Antibody design against a Cryptosporangium DUF3421 protein

The target is a DUF3421 domain-containing protein from Cryptosporangium, or possibly one domain of it: MAYRWVRATKGSVPPNAAPHGRESDGKPLWVCRAAINGGLYPGKVRPAFGAANVGWNSSEIKVAEYEVLADAGRWTTASGGDIPDDAEPFGREGDGERLYVVRAVLNGGQHLGYLRPGLRAALVPWGGRNLEVRSYQVLTVATRRPVADVLPAAVSGVDLPTFTPAPGATVSERTHRPAW

The starting antibody Fv, with each chain numbered sequentially and its residues prefixed H: or L: to distinguish them from the target's: VH: QVQLQESGPGLVKPSETLSLTCTVSGGSISISGRRWGWIRQPPGKGLEWIGSILYSGSTDYNPSLKSRVTISVDTSKNQFSLKMNSMTAADTAVYYCARGTIYRPGSPFKLGSWYFDYWGQGTLVTVSS VL: QSALTQPPSVSGAPGQRVAISCTGSSANIGPDQFVHWYQQLPRTAPKLLIYGNNKRPSGVPDRFSGSQSGTSASLVITGLQPEDEADYFCQSSDSDFEISVFGTGTKVTVL

This is the structural model for those sequences.
Amino acid sequence: MAYRWVRATKGSVPPNAAPHGRESDGKPLWVCRAAINGGLYPGKVRPAFGAANVGWNSSEIKVAEYEVLADAGRWTTASGGDIPDDAEPFGREGDGERLYVVRAVLNGGQHLGYLRPGLRAALVPWGGRNLEVRSYQVLTVATRRPVADVLPAAVSGVDLPTFTPAPGATVSERTHRPAW
Amino acid sequence: QVQLQESGPGLVKPSETLSLTCTVSGGSISISGRRWGWIRQPPGKGLEWIGSILYSGSTDYNPSLKSRVTISVDTSKNQFSLKMNSMTAADTAVYYCARGTIYRPGSPFKLGSWYFDYWGQGTLVTVSS
Amino acid sequence: QSALTQPPSVSGAPGQRVAISCTGSSANIGPDQFVHWYQQLPRTAPKLLIYGNNKRPSGVPDRFSGSQSGTSASLVITGLQPEDEADYFCQSSDSDFEISVFGTGTKVTVL
Repeated sequence: MAYRWVRATKGSVPPNAAPHGRESDGKPLWVCRAAINGGLYPGKVRPAFGAANVGWNSSEIKVAEYEVLADAGRWTTASGGDIPDDAEPFGREGDGERLYVVRAVLNGGQHLGYLRPGLRAALVPWGGRNLEVRSYQVLTVATRRPVADVLPAAVSGVDLPTFTPAPGATVSERTHRPAW
Repeated sequence: QVQLQESGPGLVKPSETLSLTCTVSGGSISISGRRWGWIRQPPGKGLEWIGSILYSGSTDYNPSLKSRVTISVDTSKNQFSLKMNSMTAADTAVYYCARGTIYRPGSPFKLGSWYFDYWGQGTLVTVSS
Repeated sequence: QSALTQPPSVSGAPGQRVAISCTGSSANIGPDQFVHWYQQLPRTAPKLLIYGNNKRPSGVPDRFSGSQSGTSASLVITGLQPEDEADYFCQSSDSDFEISVFGTGTKVTVL
């Protein structure tokens, strides 16, 4: 079963799309991906943003047209640049290198970003920057159950646990460039 | 100039595994913005993309073939390879390796698109008992 | 598995204009999708002819041109030459941008 990515604009989120993160004040965040300069970058959206917020280079970039992950996802905990065996890439850099969707505890919330293979940390857009986070979860293969049959409380978006045990947040400022 | 050359057996028995190698010369396989692909063409028919690999090892496969295809890269030999399990007569085709290049549109909010700018000469693989 | 639809054959006399259509769904061809074209001479490998809808690589004559509108793309050959007798394939992606999809192919015959 493949995840469904639904086109959206200007902060909109499809009806019944499953949120996967939250702000520190509890407002839900959805996984999105948006095109920048030939690449496709995972990030985050909620209606108040008015756009998708995705990391590109060292910055958090607003993009008016994007896709939202409509389905409930499965997540595997990882750290230090590790990519779980059941992870699936849903983005890419402009050079064609694939990108994995991540979420991480950051500044009291669960925020969405990406991991590029070869880096030692995930990159999460927050506060105008694309921040390094060493402990994260990676989006993995889709559930085998039909999406219409999946109605956990977390899919409703209002009862996401504030204390979901994500790895401890490690945040550092870093210019996003391929490290070689 | 970049050149690609397929090598491997021209005859495979039904149910066995095809193994092909593509040798890249005149340029490095370890280059960003490129992907290294396999495409096949049954006699008298059209082209079918099998899959592609980045030098980092990341792969993408034709969904209809994914369960039986593995593509790998050996950057030290400047080569990439195709293995295809469970061959049948329907898999008889000319197999091409090709270099993929990403087209980057001028607009900053458009996605790039892969095309194949250099192709090998092709090798006929016949599946017969 | 989706494929792009092309006419099986087109023909023209030397000096004439021929056009080859390539039709897909909005997942294959549209404002966010780009079409590439290949020429395959008899018993040879395909060769890139057009990329990015309408761009010619170095060495491709300007009598070859490409365009895209709606869910269709077109390759036009003006001033048809005997050496243009070949098979022509379009290529794009599906809704998963990493997946490459070829057209069904068009044989061009020079009369």

Every structure and binding outcome here is computed, and none is measured.

What happens with H:Y55H, in CDR-H2? The mutant is predicted to bind about as tightly as the starting design, which remains the current lead. Neither tyrosine nor histidine keeps a steady contact with the target, so the interface presumably has little to gain or lose.

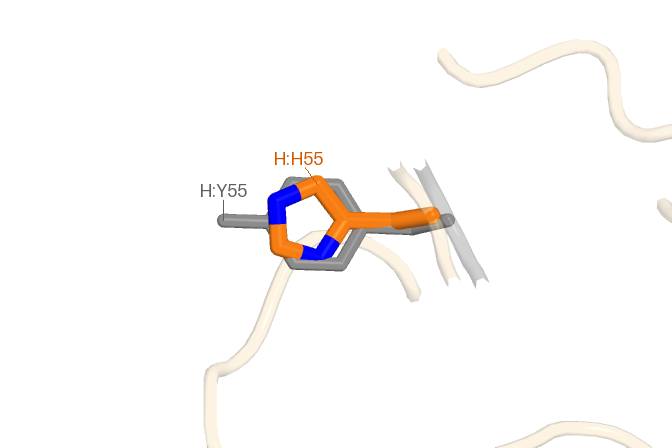
The H:Y55H site, with the old side chain gray and the new one orange; target residues, blue in these close-ups, are too distant to appear. Dashes in these pictures mark polar contacts in a single prediction; the text follows the consensus of the predictions, so the two can differ.

What about its neighbor, with H:S56P? Predicted binding is tighter, and this mutant becomes the current lead. Serine hydrogen-bonds to E97, whereas proline only grazes D95 and R116. The pose shifts, however. H:S32 leaves D95, while in CDR-H3, H:R104 gains a hydrogen bond to the G38 backbone, H:P108 trades a backbone bond with N37 for packing against A35, and H:F109 moves from V63 to R7. Proline restricts the backbone, so the benefit may come from reseating the antibody.

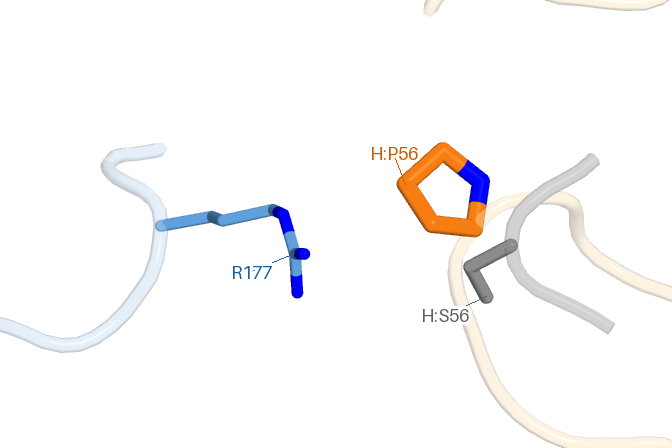
H:S56P near target R177, with the old binder overlaid on the new pose.

How does the antibody respond to H:D60L together with L:E98H? It is predicted to bind far more weakly, and both replacements are dropped. H:D60 in CDR-H2 forms a salt bridge with R98, while L:E98 in CDR-L3 forms one with R92 and lies against R98. The mutant has no reliable pose. Removing acids that face arginines is a plausible cause, but this pair cannot tell us which replacement matters.

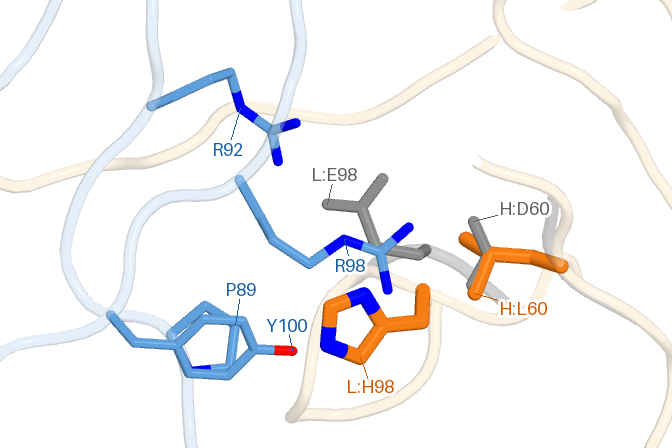
L:E98H and H:D60L overlaid on the earlier pose, with target P89, R92, R98 and Y100.

Suppose H:Y55H is combined with H:I102L, in CDR-H3? This mutant is predicted to bind more tightly and takes over as the current lead, carrying both replacements. H:H55 again has no steady contact, and leucine rests against R92 as isoleucine does, so the contacts do not explain the gain. Since H:Y55H alone changes little in the starting design, the leucine is the likelier contributor.

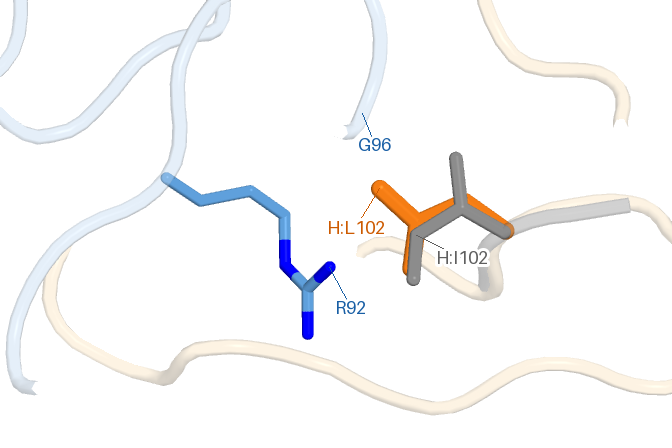
H:I102L beside target R92 and G96.

What does H:W114Q do, further along CDR-H3? It weakens predicted binding and is not kept. Tryptophan lies against G96, where the absence of a side chain lets a flat ring approach the target's backbone. The smaller, polar glutamine finds no lasting contact. H:R35 also ends up near R92, and those like charges may add to the cost.

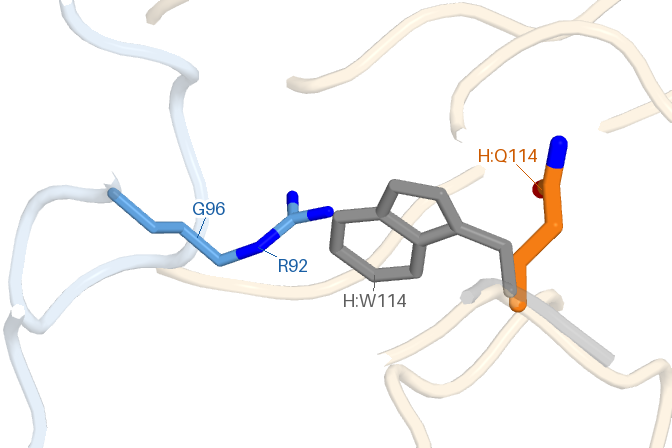
H:W114Q with target R92 and G96.

And H:L54I, which swaps one isomer for another in CDR-H2? The mutant is predicted to bind much more weakly, so leucine stays. Leucine packs against E97, but isoleucine only brushes G96 and E97, and the pose moves. The two are similarly hydrophobic, which points to shape: isoleucine branches closer to the backbone and may fit this strand poorly.

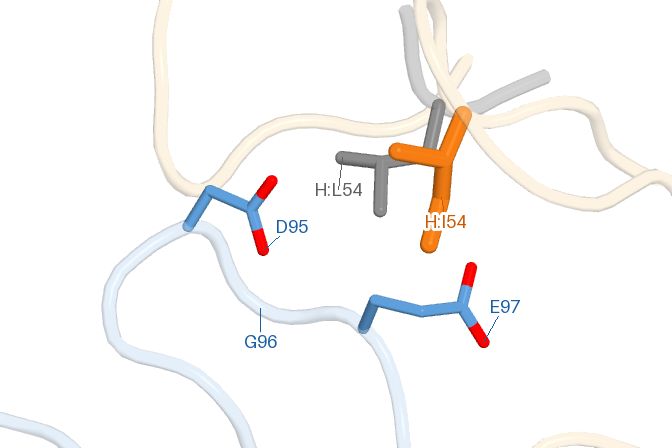
H:L54I with target D95, G96 and E97.

What follows from L:E98F? Tighter binding is predicted, making this the current lead. Glutamate's salt bridge with R92 disappears, and phenylalanine spreads across G96, E97 and R98. H:S58 gains a hydrogen bond to R98, and the H:K110 backbone gains one to R92. Against that, H:G33 loses its backbone bond with D95, and H:R104 comes near the like-charged R92. Broad aromatic packing and the new bonds apparently outweigh these costs, so a salt bridge is not always the best use of a position.

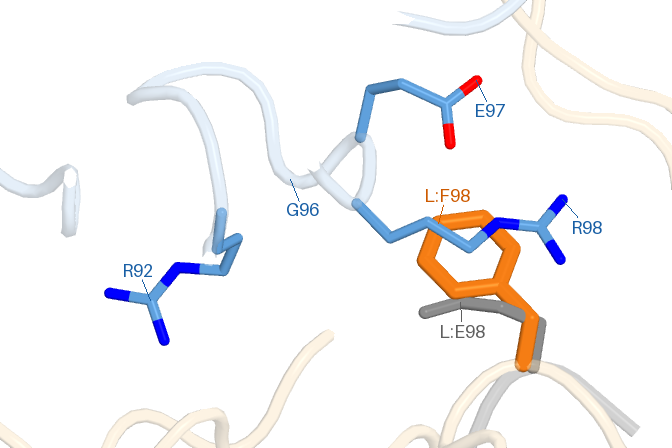
L:E98F with target R92, G96, E97 and R98.

How do H:P56A and H:S58I fare together in CDR-H2? The pair is predicted to bind far more weakly and is set aside. Alanine loses proline's light touch on D95 and R116. H:S58 hydrogen-bonds to E97 and R98, but isoleucine has no hydroxyl and merely skims E97 and P117. The bond from H:K110 to R92 goes too. Losing serine's bonds looks costly, although losing proline's rigidity could also contribute.

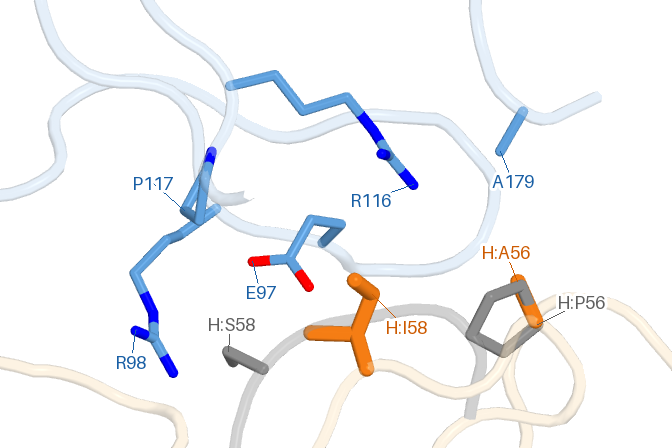
H:S58I and H:P56A with target E97, R98, R116, P117 and A179.

What if H:K110D reverses a charge in CDR-H3? Predicted binding is weaker, and the current lead keeps its lysine. Both residues hydrogen-bond to R92 through their backbone. The mutant even restores the bond between H:G33 and D95 and brings L:F97 against P89, so the contacts do not account for the decline. Aspartate might alter the loop's preferred shape or the wider electrostatics.

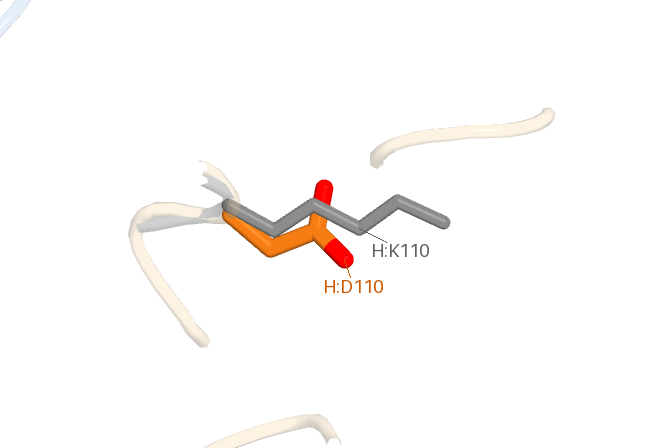
The H:K110D site, with no target residue near enough to be drawn.

Where does H:D60Y take the design? It is predicted to bind much more weakly, so aspartate remains. Tyrosine hydrogen-bonds to E97 and R98 and packs against R98, but cannot form aspartate's salt bridge. Meanwhile H:S58 loses its bond to R98, and H:K110 its bond to R92. A bulky neutral ring seems a poor substitute for a compact negative charge, even when it makes contacts of its own.

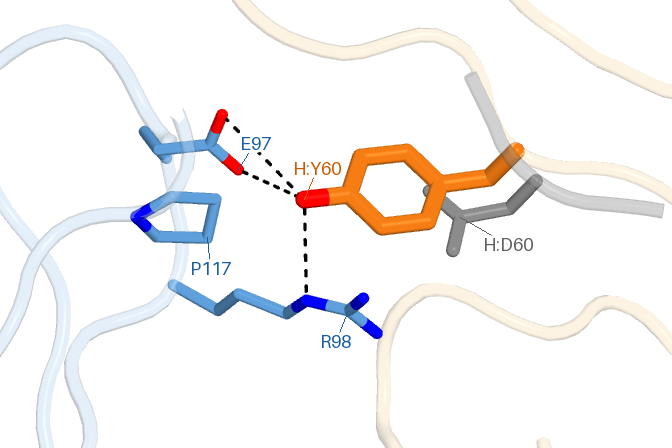
H:D60Y with target E97, R98 and P117.

Now what of H:S58I paired with H:D60N? Far weaker binding is predicted, and neither replacement is carried forward. No dependable pose emerges. Asparagine keeps aspartate's size but lacks the charge for a salt bridge with R98, while isoleucine removes the hydroxyl that serine offers to the same strand. Either loss could be responsible, or both.

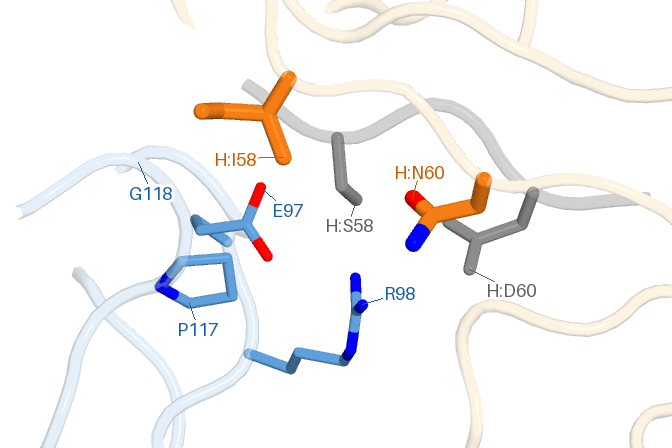
H:S58I and H:D60N with target E97, R98, P117 and G118.

What does H:D60L do by itself? This mutant is predicted to bind far more weakly and is discarded. Leucine cannot pair with the charge of R98, and the modelled complex has no trustworthy pose. This replacement alone could therefore explain the earlier result with L:E98H, leaving that histidine's effect unknown. Every mutant lacking the acid at H:60 fares badly, which suggests that this salt bridge anchors the interface.

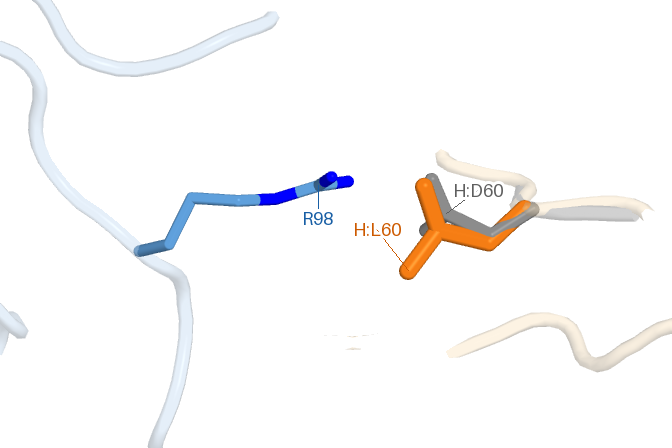
H:D60L overlaid on the earlier pose, facing target R98.

How about H:R104F, in CDR-H3? The mutant is predicted to bind more weakly, and arginine is retained. Arginine sits near the like-charged R92, but it also hydrogen-bonds to the backbones of G38 and G94. Phenylalanine removes the repulsion and packs against R92, while L:F97 shifts from R92 to P89. The ring cannot supply those hydrogen bonds, which appear to be worth more than relief from the nearby charge.

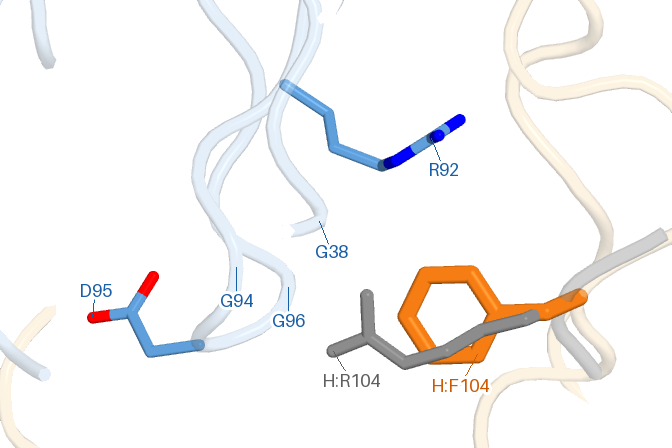
H:R104F with target G38, R92, G94, D95 and G96.

What comes of H:L102Y with H:F109N, both in CDR-H3? Predicted binding is much weaker, and the current lead stands. H:L102 rests against R92, and H:F109 covers a patch formed by R7, L40, Y66 and E67. The mutant cannot be placed with confidence. Tyrosine may crowd the first site, and asparagine may be too small and polar for the second, but their effects cannot be separated here.

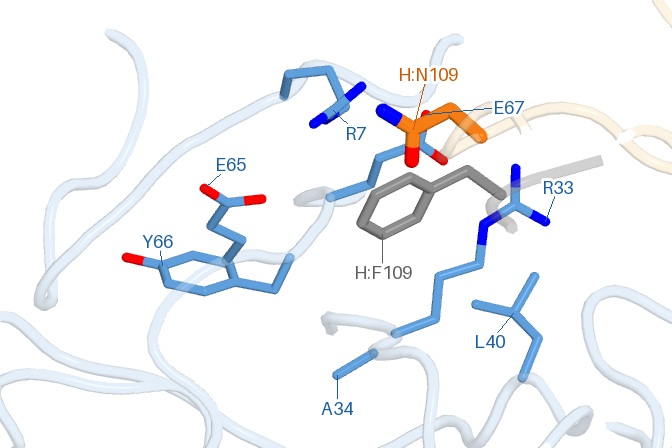
H:F109N overlaid on the earlier pose, with target R7, R33, A34, L40, E65, Y66 and E67.

What happens when H:L102I restores the starting residue? The antibody is predicted to bind more weakly, so leucine is kept. Leucine packs against R92, whereas isoleucine now holds no steady contact. This isolates the position and supports crediting leucine for the earlier gain alongside H:Y55H. Isoleucine does reach R92 in earlier designs, so the difference is probably a subtle one of fit.

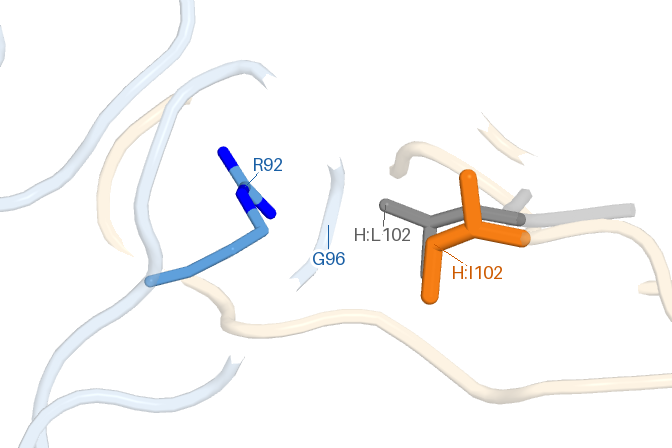
H:L102I beside target R92 and G96.

How does H:L111Y play out in the same loop? Much weaker binding is predicted, and the replacement is not adopted. Leucine lies against F90 and G91, with its backbone bonded to R92. Tyrosine keeps that bond, packs against L40 and F90, and adds hydrogen bonds to R33 and the F90 backbone. Yet R98 loses its hydrogen bond with H:S58, its salt bridge with L:D96 and its packing with L:F97. The larger ring seems to gain local contacts at the expense of the hold on R98.

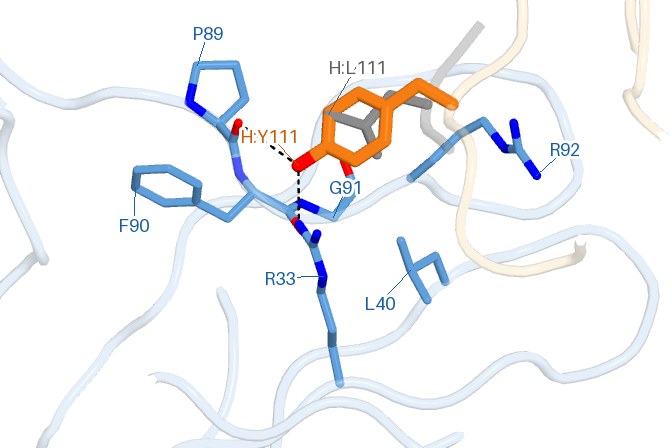
H:L111Y with target R33, L40, P89, F90, G91 and R92.

And what does H:S58R bring to CDR-H2? It is predicted to bind far more weakly, so serine stays. Serine's hydrogen bonds with E97 and R98 give way to a complex with no reliable pose. Arginine could in principle pair with E97, but it is long and brings a positive charge toward R98. Together with the isoleucine-containing mutants, this suggests a site suited to a small polar residue.

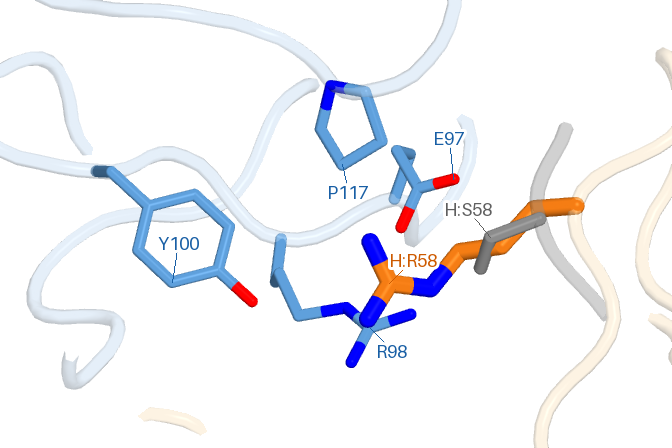
H:S58R overlaid on the earlier pose, with target E97, R98, Y100 and P117.

The best design overall carries H:Y55H, H:S56P, H:I102L and L:E98F. It has a confidently modelled interface and is predicted to bind far more tightly than the starting antibody.

Its sequence is: VH: QVQLQESGPGLVKPSETLSLTCTVSGGSISISGRRWGWIRQPPGKGLEWIGSILHPGSTDYNPSLKSRVTISVDTSKNQFSLKMNSMTAADTAVYYCARGTLYRPGSPFKLGSWYFDYWGQGTLVTVSS VL: QSALTQPPSVSGAPGQRVAISCTGSSANIGPDQFVHWYQQLPRTAPKLLIYGNNKRPSGVPDRFSGSQSGTSASLVITGLQPEDEADYFCQSSDSDFFISVFGTGTKVTVL

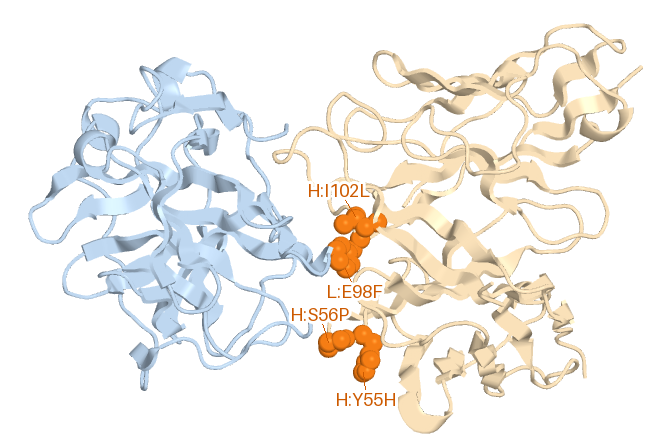
The whole final complex, with the target pale blue, the binder pale orange and the side chains that differ from the start as orange spheres.

What, then, does this target want from a binder? The predictions favor a close hold on the strand containing G96, E97 and R98. That means aspartate at H:60 for the salt bridge, serine at H:58 for hydrogen bonds, leucine at H:54, and aromatic rings at H:114 and L:98, with L:D96 and L:F97 also engaging R98. Proline at H:56 seems to help indirectly, through the pose, while H:55 accepts tyrosine or histidine.

Around F90, G91 and R92, the predictions favor leucines at H:102 and H:111, lysine over aspartate at H:110, and arginine at H:104 to reach the backbones of G38 and G94. H:F109 covers the patch around L40 and Y66, though its contribution is never tested alone.

The predictions argue against removing the acid at H:60, enlarging H:58 or H:111, exchanging leucine for isoleucine at H:54 or H:102, and accepting new local contacts that loosen the hold on R98.